Side-chain changes in an antibody Fv against an HxlR-type helix-turn-helix protein

The target, an HTH hxlR-type domain-containing protein: MKKTVTGCSVEEAMHLLGGRWRLLIVSYLVDGPQRFNELRRLMPGISQRMLTLDLRALEEAGLIKRTVYPTVPVKVEYSLTEDGSRLEKVVAVVKEFGLWLKDRDAQAADARDSSPELVI

The starting Fv: VH: EVQLVESGGGLVQPGGSLRLSCAASGFTIGDYEINWVRQAPGKGLEWVGQIGPISLDSTTHYAESVKGRFTISRDDSKNSLYLQMNSLKTEDTAVYYCARLDIPSPPSQDYWGQGTTVTVSS VL: DIVMTQTPLSLSVTPGQPASISCKSSQSLLPYMGRIFFNWVLQKPGQSPQRLIYEASNRDSGVPDRFSGSGSGTDFTLKISRVEAEDVGVYYCMQIDDVWTFGQGTKLEIK

The predicted pose of the binder on its target:
Amino acid sequence: MKKTVTGCSVEEAMHLLGGRWRLLIVSYLVDGPQRFNELRRLMPGISQRMLTLDLRALEEAGLIKRTVYPTVPVKVEYSLTEDGSRLEKVVAVVKEFGLWLKDRDAQAADARDSSPELVI
Amino acid sequence: EVQLVESGGGLVQPGGSLRLSCAASGFTIGDYEINWVRQAPGKGLEWVGQIGPISLDSTTHYAESVKGRFTISRDDSKNSLYLQMNSLKTEDTAVYYCARLDIPSPPSQDYWGQGTTVTVSS
Amino acid sequence: DIVMTQTPLSLSVTPGQPASISCKSSQSLLPYMGRIFFNWVLQKPGQSPQRLIYEASNRDSGVPDRFSGSGSGTDFTLKISRVEAEDVGVYYCMQIDDVWTFGQGTKLEIK
Repeated sequence: MKKTVTGCSVEEAMHLLGGRWRLLIVSYLVDGPQRFNELRRLMPGISQRMLTLDLRALEEAGLIKRTVYPTVPVKVEYSLTEDGSRLEKVVAVVKEFGLWLKDRDAQAADARDSSPELVI
Repeated sequence: EVQLVESGGGLVQPGGSLRLSCAASGFTIGDYEINWVRQAPGKGLEWVGQIGPISLDSTTHYAESVKGRFTISRDDSKNSLYLQMNSLKTEDTAVYYCARLDIPSPPSQDYWGQGTTVTVSS
Repeated sequence: DIVMTQTPLSLSVTPGQPASISCKSSQSLLPYMGRIFFNWVLQKPGQSPQRLIYEASNRDSGVPDRFSGSGSGTDFTLKISRVEAEDVGVYYCMQIDDVWTFGQGTKLEIK
């Protein structure tokens, strides 16, 4: 896990935000604090280990924080820090690109399905 | 210094109930995932269930073979974990271990208790 | 649900000879952040289990260097370069990515 190889600012950002789940976790935290199981339910397919590691990486980077509430039972919530809130715009741009990809892939599938067998 | 000690095993009739305890020392039990593992006489290890740390909402998971019959709970004030076993079957006869493996950073050894024996027979 | 399948289930080895134990998982255990959630566990006669290898290839503290773990994906291997009398016991592979799943165990005996 080397910091960067190229020195490019994109590489710097992806060192922190890389992986399948980190930006997705951030996207759910943009909408407010979440408990561990709430995040897990939002992301079917993430394992307990994966979510634990990603939350620790984001916390270590100062992008999220853990808040302990002295309830009975004790409650722990994850939320964006002030630095982490800078990711809101990053999430918005990534979502826009993701929507474009879904539309492109749906159009490609429709074109394949609507190409009739011309010769029988 | 880190220790896990199981207790509460014994002889019980089918359909009966038993509660096992796992006492932790040298660490705060609510900070770690703890697993129950059992071993029937002459058989291999079988995972029974787990309870996550408080930071993971103390989420419990169970093996299908015990789901609905076994319940894991934690008493943070006693630094202890419990396995409540209901509707016991002869197939539940085993030595029961509690175990902690620190996955995120494995610089230390894993921790297992010595085990406690449950015998389910008429 | 992940199933872990060990081969062989029993080994009888002359002291000083190598041993190899294979474990196959029903689903690929892909690395996450460079971490593989796969362990080898040894249970010596009359003892509690103890971890031997963590994250597929790393020896726990105090484990002799004659033990080595390797593999990725669905195929994992534990090798003992020279078996000694103290190595007797049952070896389990396990995955810990979500819940825990053990292999059936491989009993190692001295011939």

Numbering runs sequentially along each chain, and residues without a heavy-chain or light-chain label are the target's. The site centers on a helix bearing Q48, R49, M50 and L53. Heavy-chain CDR2 reaches across R35, F36 and N37, while the light chain covers W21, R22, R40 and much of that helix. Every structure and binding outcome here comes from computation, not measurement.

1. Heavy-chain G52L/light-chain I96N changes a glycine with no steady contact and an isoleucine whose backbone hydrogen-bonds to R49. The candidate is predicted to perform on par with the starting Fv, which remains the working design. The asparagine keeps the backbone bond, and the leucine rests on Q48 while heavy-chain L56 moves from Q48 to T52, so contacts may simply be traded.

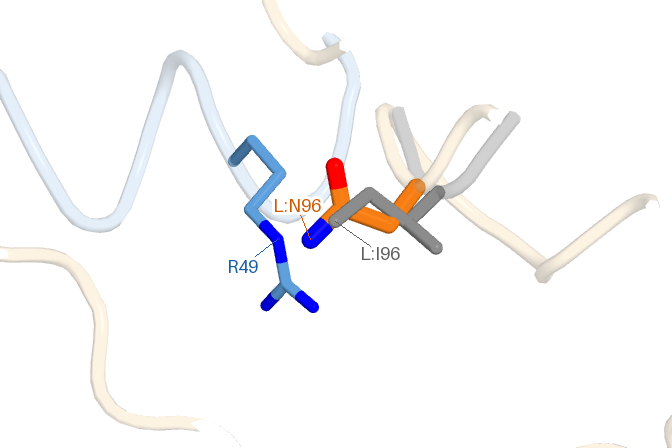
Light-chain I96N beside R49, with the old side chain gray, the new one orange and target residues blue. In every panel, a dashed line is a polar contact in that particular model; a bond that most other predictions lack is treated as absent in the text.

2. Heavy-chain L56I/D57L replaces a leucine lying against F36 and Q48, and an aspartate that salt-bridges R35 and hydrogen-bonds to the backbone of F36 and N37. Given these changes, binding is expected to fall far short of the working design. No reliable pose emerges. Leucine cannot make the aspartate's polar bonds, a likely cause, though the branched isoleucine may contribute.

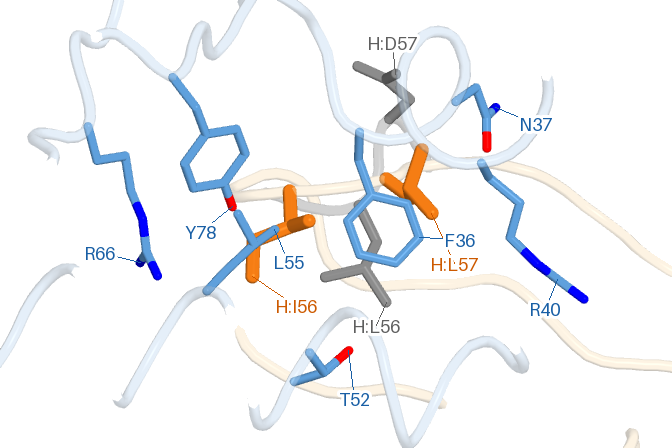
Heavy-chain L56I/D57L laid onto the working design's pose, near F36, N37 and T52.

3. Light-chain M33E puts an acid where methionine leans on R22. Computed binding is essentially unaltered. The glutamate salt-bridges R22, while heavy-chain CDR2 gains some contacts and loses others. The new charge pair may only repay the cost of shedding water.

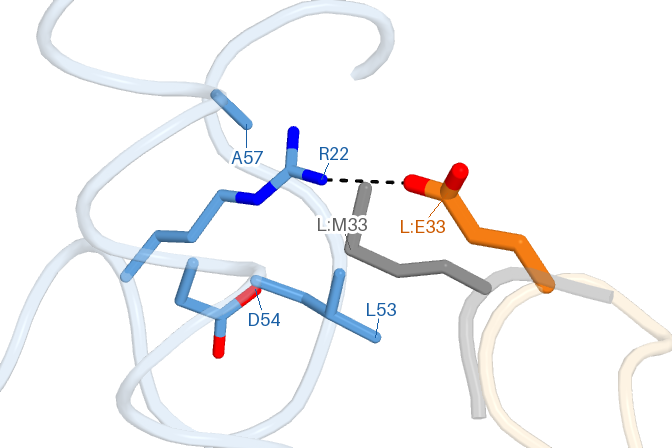
Light-chain M33E with R22, L53 and D54.

4. Light-chain Y32M/F37E removes two rings: the tyrosine sits against W21, M50 and D54 and hydrogen-bonds to D54, and the phenylalanine covers R49 and L53. This candidate is predicted to perform far worse than the working design, and it cannot be placed with confidence. Losing aromatic cover and putting a charge beside L53 are both plausible causes.

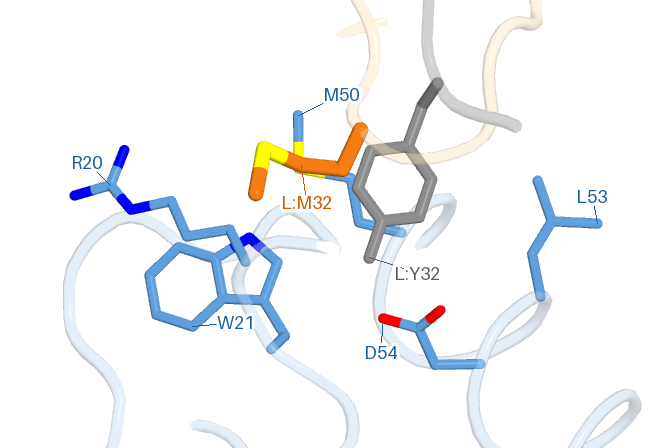
Light-chain Y32M superimposed on the working design's pose, near W21, M50 and D54.

5. Light-chain W100F shrinks a tryptophan that only grazes R49. The candidate is expected to roughly equal the working design in binding, and is not kept. The phenylalanine does settle against R49, but that contact apparently adds little.

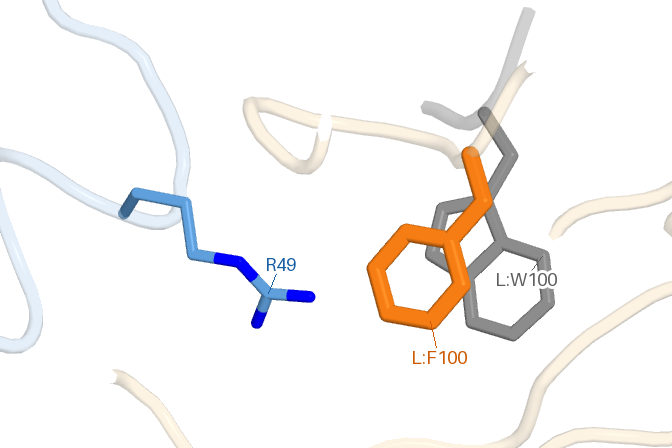
Light-chain W100F next to R49.

6. Light-chain I96P replaces the isoleucine whose backbone bonds to R49. The computed result is tighter binding, and this becomes the working design. Proline keeps the bond and also presses against R49, as light-chain D97 now does. Its ring restricts the backbone, which may hold the loop in a shape that suits the arginine.

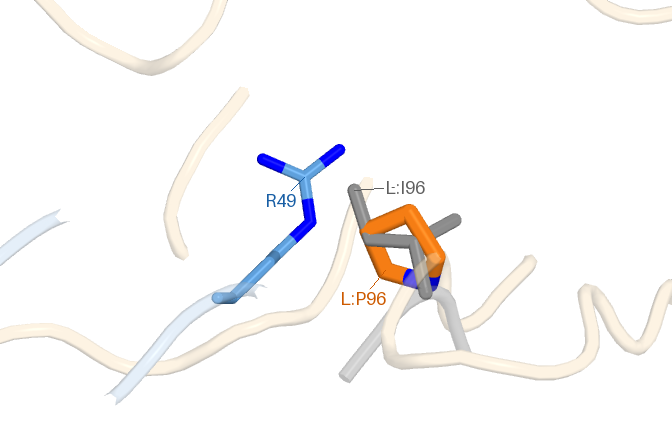
Light-chain I96P next to R49.

7. Heavy-chain L56E/light-chain D97W changes the leucine on F36 and Q48, and an aspartate that hydrogen-bonds to S47 and touches R49. The pair is predicted to outperform the working design, and both changes carry forward. The glutamate still touches F36 and hydrogen-bonds to Q48 and T52, while the tryptophan spreads over R49, M50 and L53. Q48 also trades its bonds with heavy-chain E33 and Q50 for one with heavy-chain H61. Either the polar bonds or the added nonpolar cover could explain the gain.

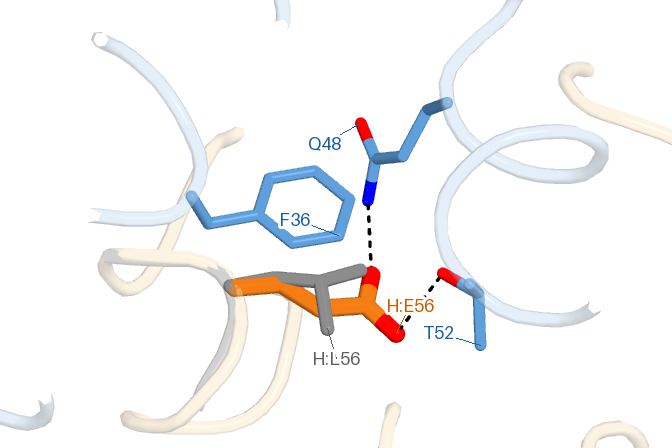
Heavy-chain L56E among F36, Q48 and T52.

8. Heavy-chain E33L/S55D alters a glutamate salt-bridged to R49 and a serine whose backbone bonds to Y78. Binding is expected to fall short of the working design. The aspartate keeps the Y78 bond and pairs with R66, but the leucine hardly reaches Q48 or R49, and light-chain P96 loses its bond to R49. Disturbing that arginine's partners may outweigh the gains, even though heavy-chain E56 now pairs with it.

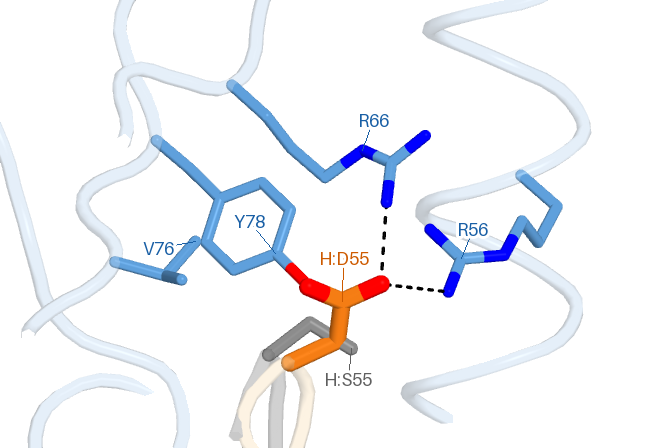
Heavy-chain S55D with R56, R66 and Y78.

9. Heavy-chain T59L replaces a threonine hydrogen-bonded to N37. Binding computes as about the same, so the threonine stays. Leucine lies against F36, N37 and Q48, and that broader contact probably offsets the lost bond.

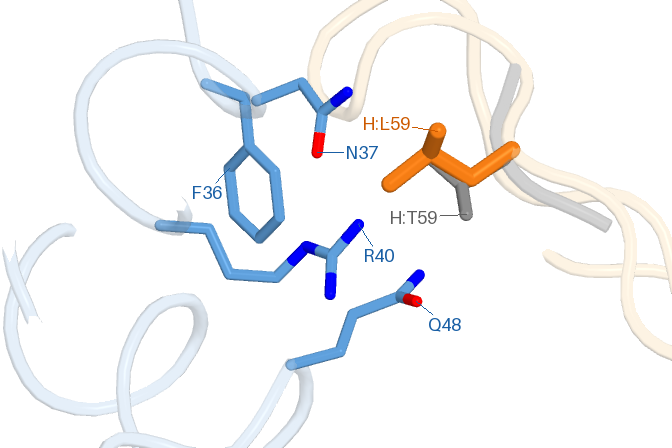
Heavy-chain T59L among F36, N37 and Q48.

10. Heavy-chain I54F/T59Q changes the same threonine along with an isoleucine resting on V74. Predicted performance is level with the working design, which stands. Phenylalanine still meets V74, and glutamine touches N37 without the hydrogen bond, suggesting that both positions tolerate some variety.

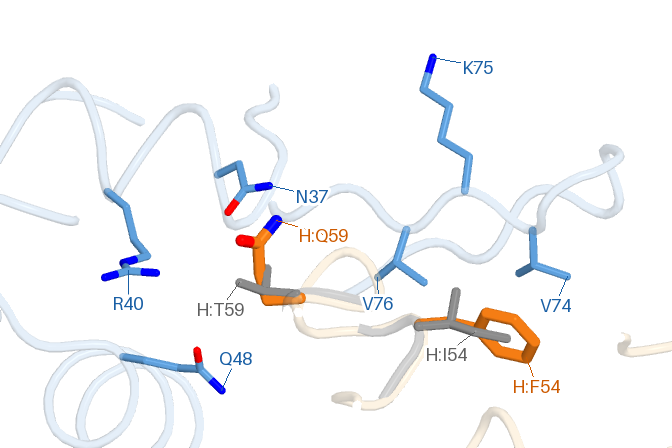
Heavy-chain I54F/T59Q near N37, Q48 and V74.

11. Heavy-chain I54L/E56L swaps the isoleucine on V74 and the glutamate that touches F36 and bonds to Q48 and T52. With two leucines, the candidate is expected to bind less well than the working design. Contact with V74, F36 and Q48 persists, but the glutamate's hydrogen bonds are gone. Their loss is the likelier cause, since heavy-chain position 54 seemed tolerant in candidate 10.

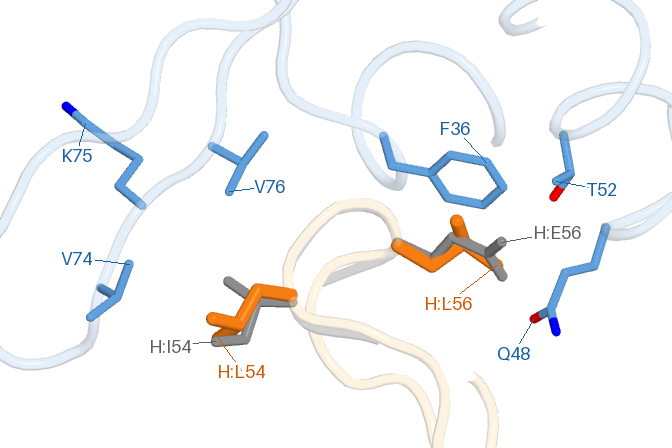
Heavy-chain I54L/E56L with F36, Q48, T52 and V74.

12. Light-chain M33D/F37L replaces two side chains that both now rest on L53. Computed binding is much weaker. The pose shifts, the aspartate pairs with R22, the leucine meets R49, and light-chain W97 also leaves L53. Uncovering that hydrophobic residue probably costs more than a salt bridge returns, though neither change is tested alone.

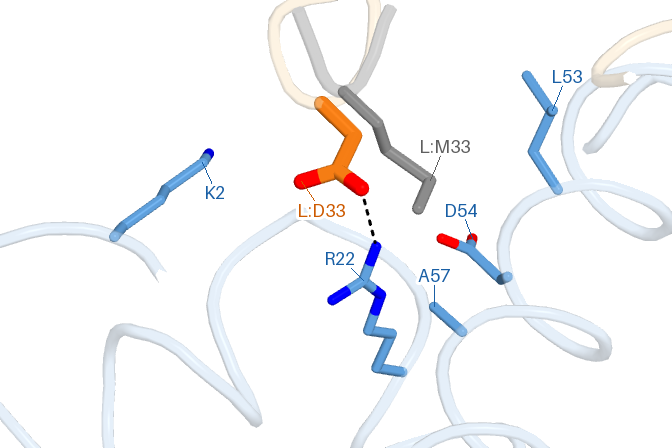
Light-chain M33D with R22, L53 and D54.

13. Heavy-chain E33D/D57Y shortens the acid paired with R49 and replaces the aspartate that holds R35 and the backbone of F36 and N37. The candidate is predicted to fare far worse than the working design, with no trustworthy pose to inspect. As in candidate 2, losing heavy-chain D57 is a strong suspect, but the shorter acid might also fail to reach R49.

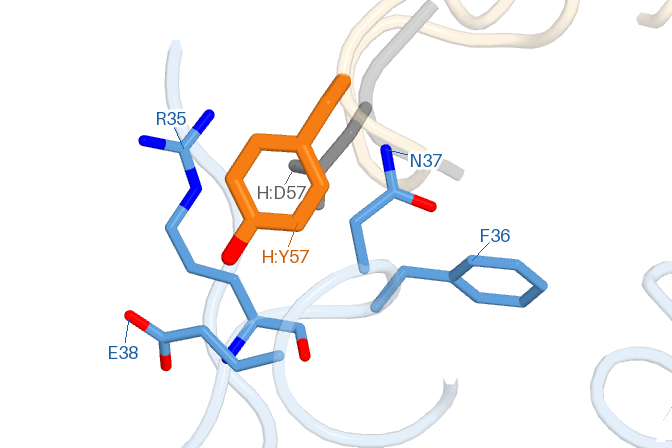
Heavy-chain D57Y overlaid on the working design's pose, beside R35, F36 and N37.

14. Heavy-chain G52L/light-chain W97D adds a side chain where glycine makes no steady contact and replaces the tryptophan on R49, M50 and L53. The candidate is expected to surpass the working design in binding, and both changes are kept. Leucine meets Q48, the aspartate hydrogen-bonds to S47 and the R49 backbone, and heavy-chain I103 gains contact with T52 and L53. The same leucine brings no net gain in candidate 1, so any benefit from it may depend on its neighbors.

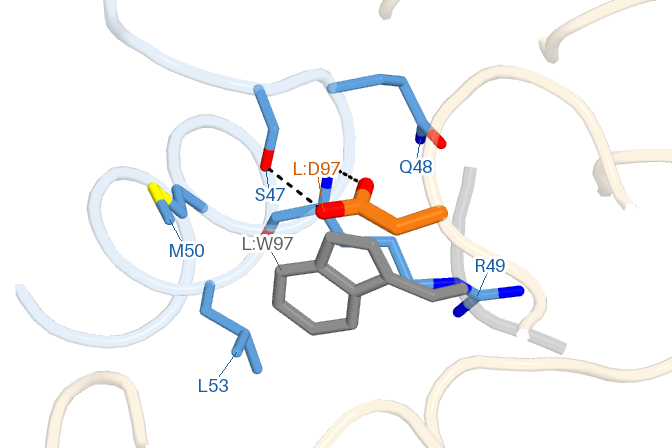
Light-chain W97D with S47, R49, M50 and L53.

15. Light-chain D98K reverses the charge of an aspartate that salt-bridges R40, touches S47 and bonds to the Q48 backbone. The computation gives weaker binding. Lysine only brushes S47, and light-chain P96 and D97 lose some of their hold on R49. A positive charge near R40 likely unsettles the loop.

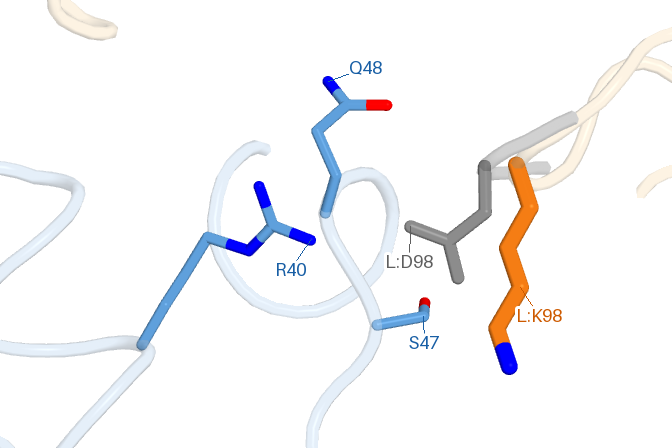
Light-chain D98K near R40, S47 and Q48.

The best design overall is candidate 14, predicted to bind far better than the starting Fv. Its net changes are heavy-chain G52L/L56E and light-chain I96P: VH: EVQLVESGGGLVQPGGSLRLSCAASGFTIGDYEINWVRQAPGKGLEWVGQILPISEDSTTHYAESVKGRFTISRDDSKNSLYLQMNSLKTEDTAVYYCARLDIPSPPSQDYWGQGTTVTVSS VL: DIVMTQTPLSLSVTPGQPASISCKSSQSLLPYMGRIFFNWVLQKPGQSPQRLIYEASNRDSGVPDRFSGSGSGTDFTLKISRVEAEDVGVYYCMQPDDVWTFGQGTKLEIK

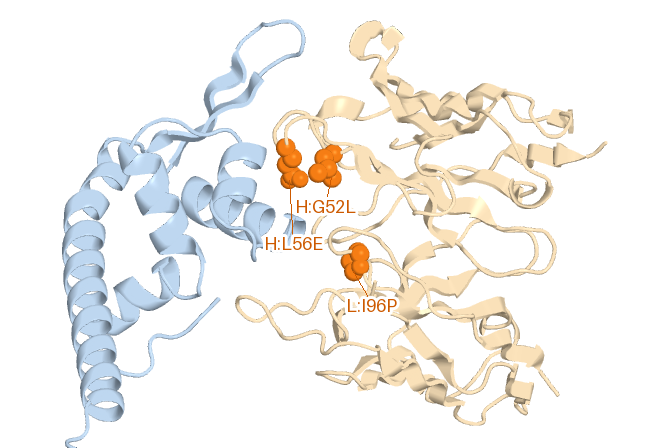
The final complex, with the target pale blue, the binder pale orange and side chains that differ from the start as orange spheres.

The predictions favor a binder that meets this target's polar side with well-placed acids: heavy-chain D57 at R35 and the N37 backbone, heavy-chain E56 at Q48 and T52, light-chain D97 at S47, and light-chain D98 at R40. The hydrophobic patch of W21, M50 and L53 appears to want the rings of light-chain Y32 and F37, helped by heavy-chain I103. Light-chain P96 suits R49 and is the only gain shown by a single change, while heavy-chain L52 fits against Q48 in the final context.

Heavy-chain positions 54 and 59 and light-chain position 100 look more permissive. The predictions argue against hydrophobic replacements for heavy-chain D57 or E56, a positive charge at light-chain position 98, and stripping cover from L53. Heavy-chain E33 is probably best left alone, although it is only changed in pairs. Extra salt bridges to R22 or R66 bring no net predicted gain in any candidate that makes them.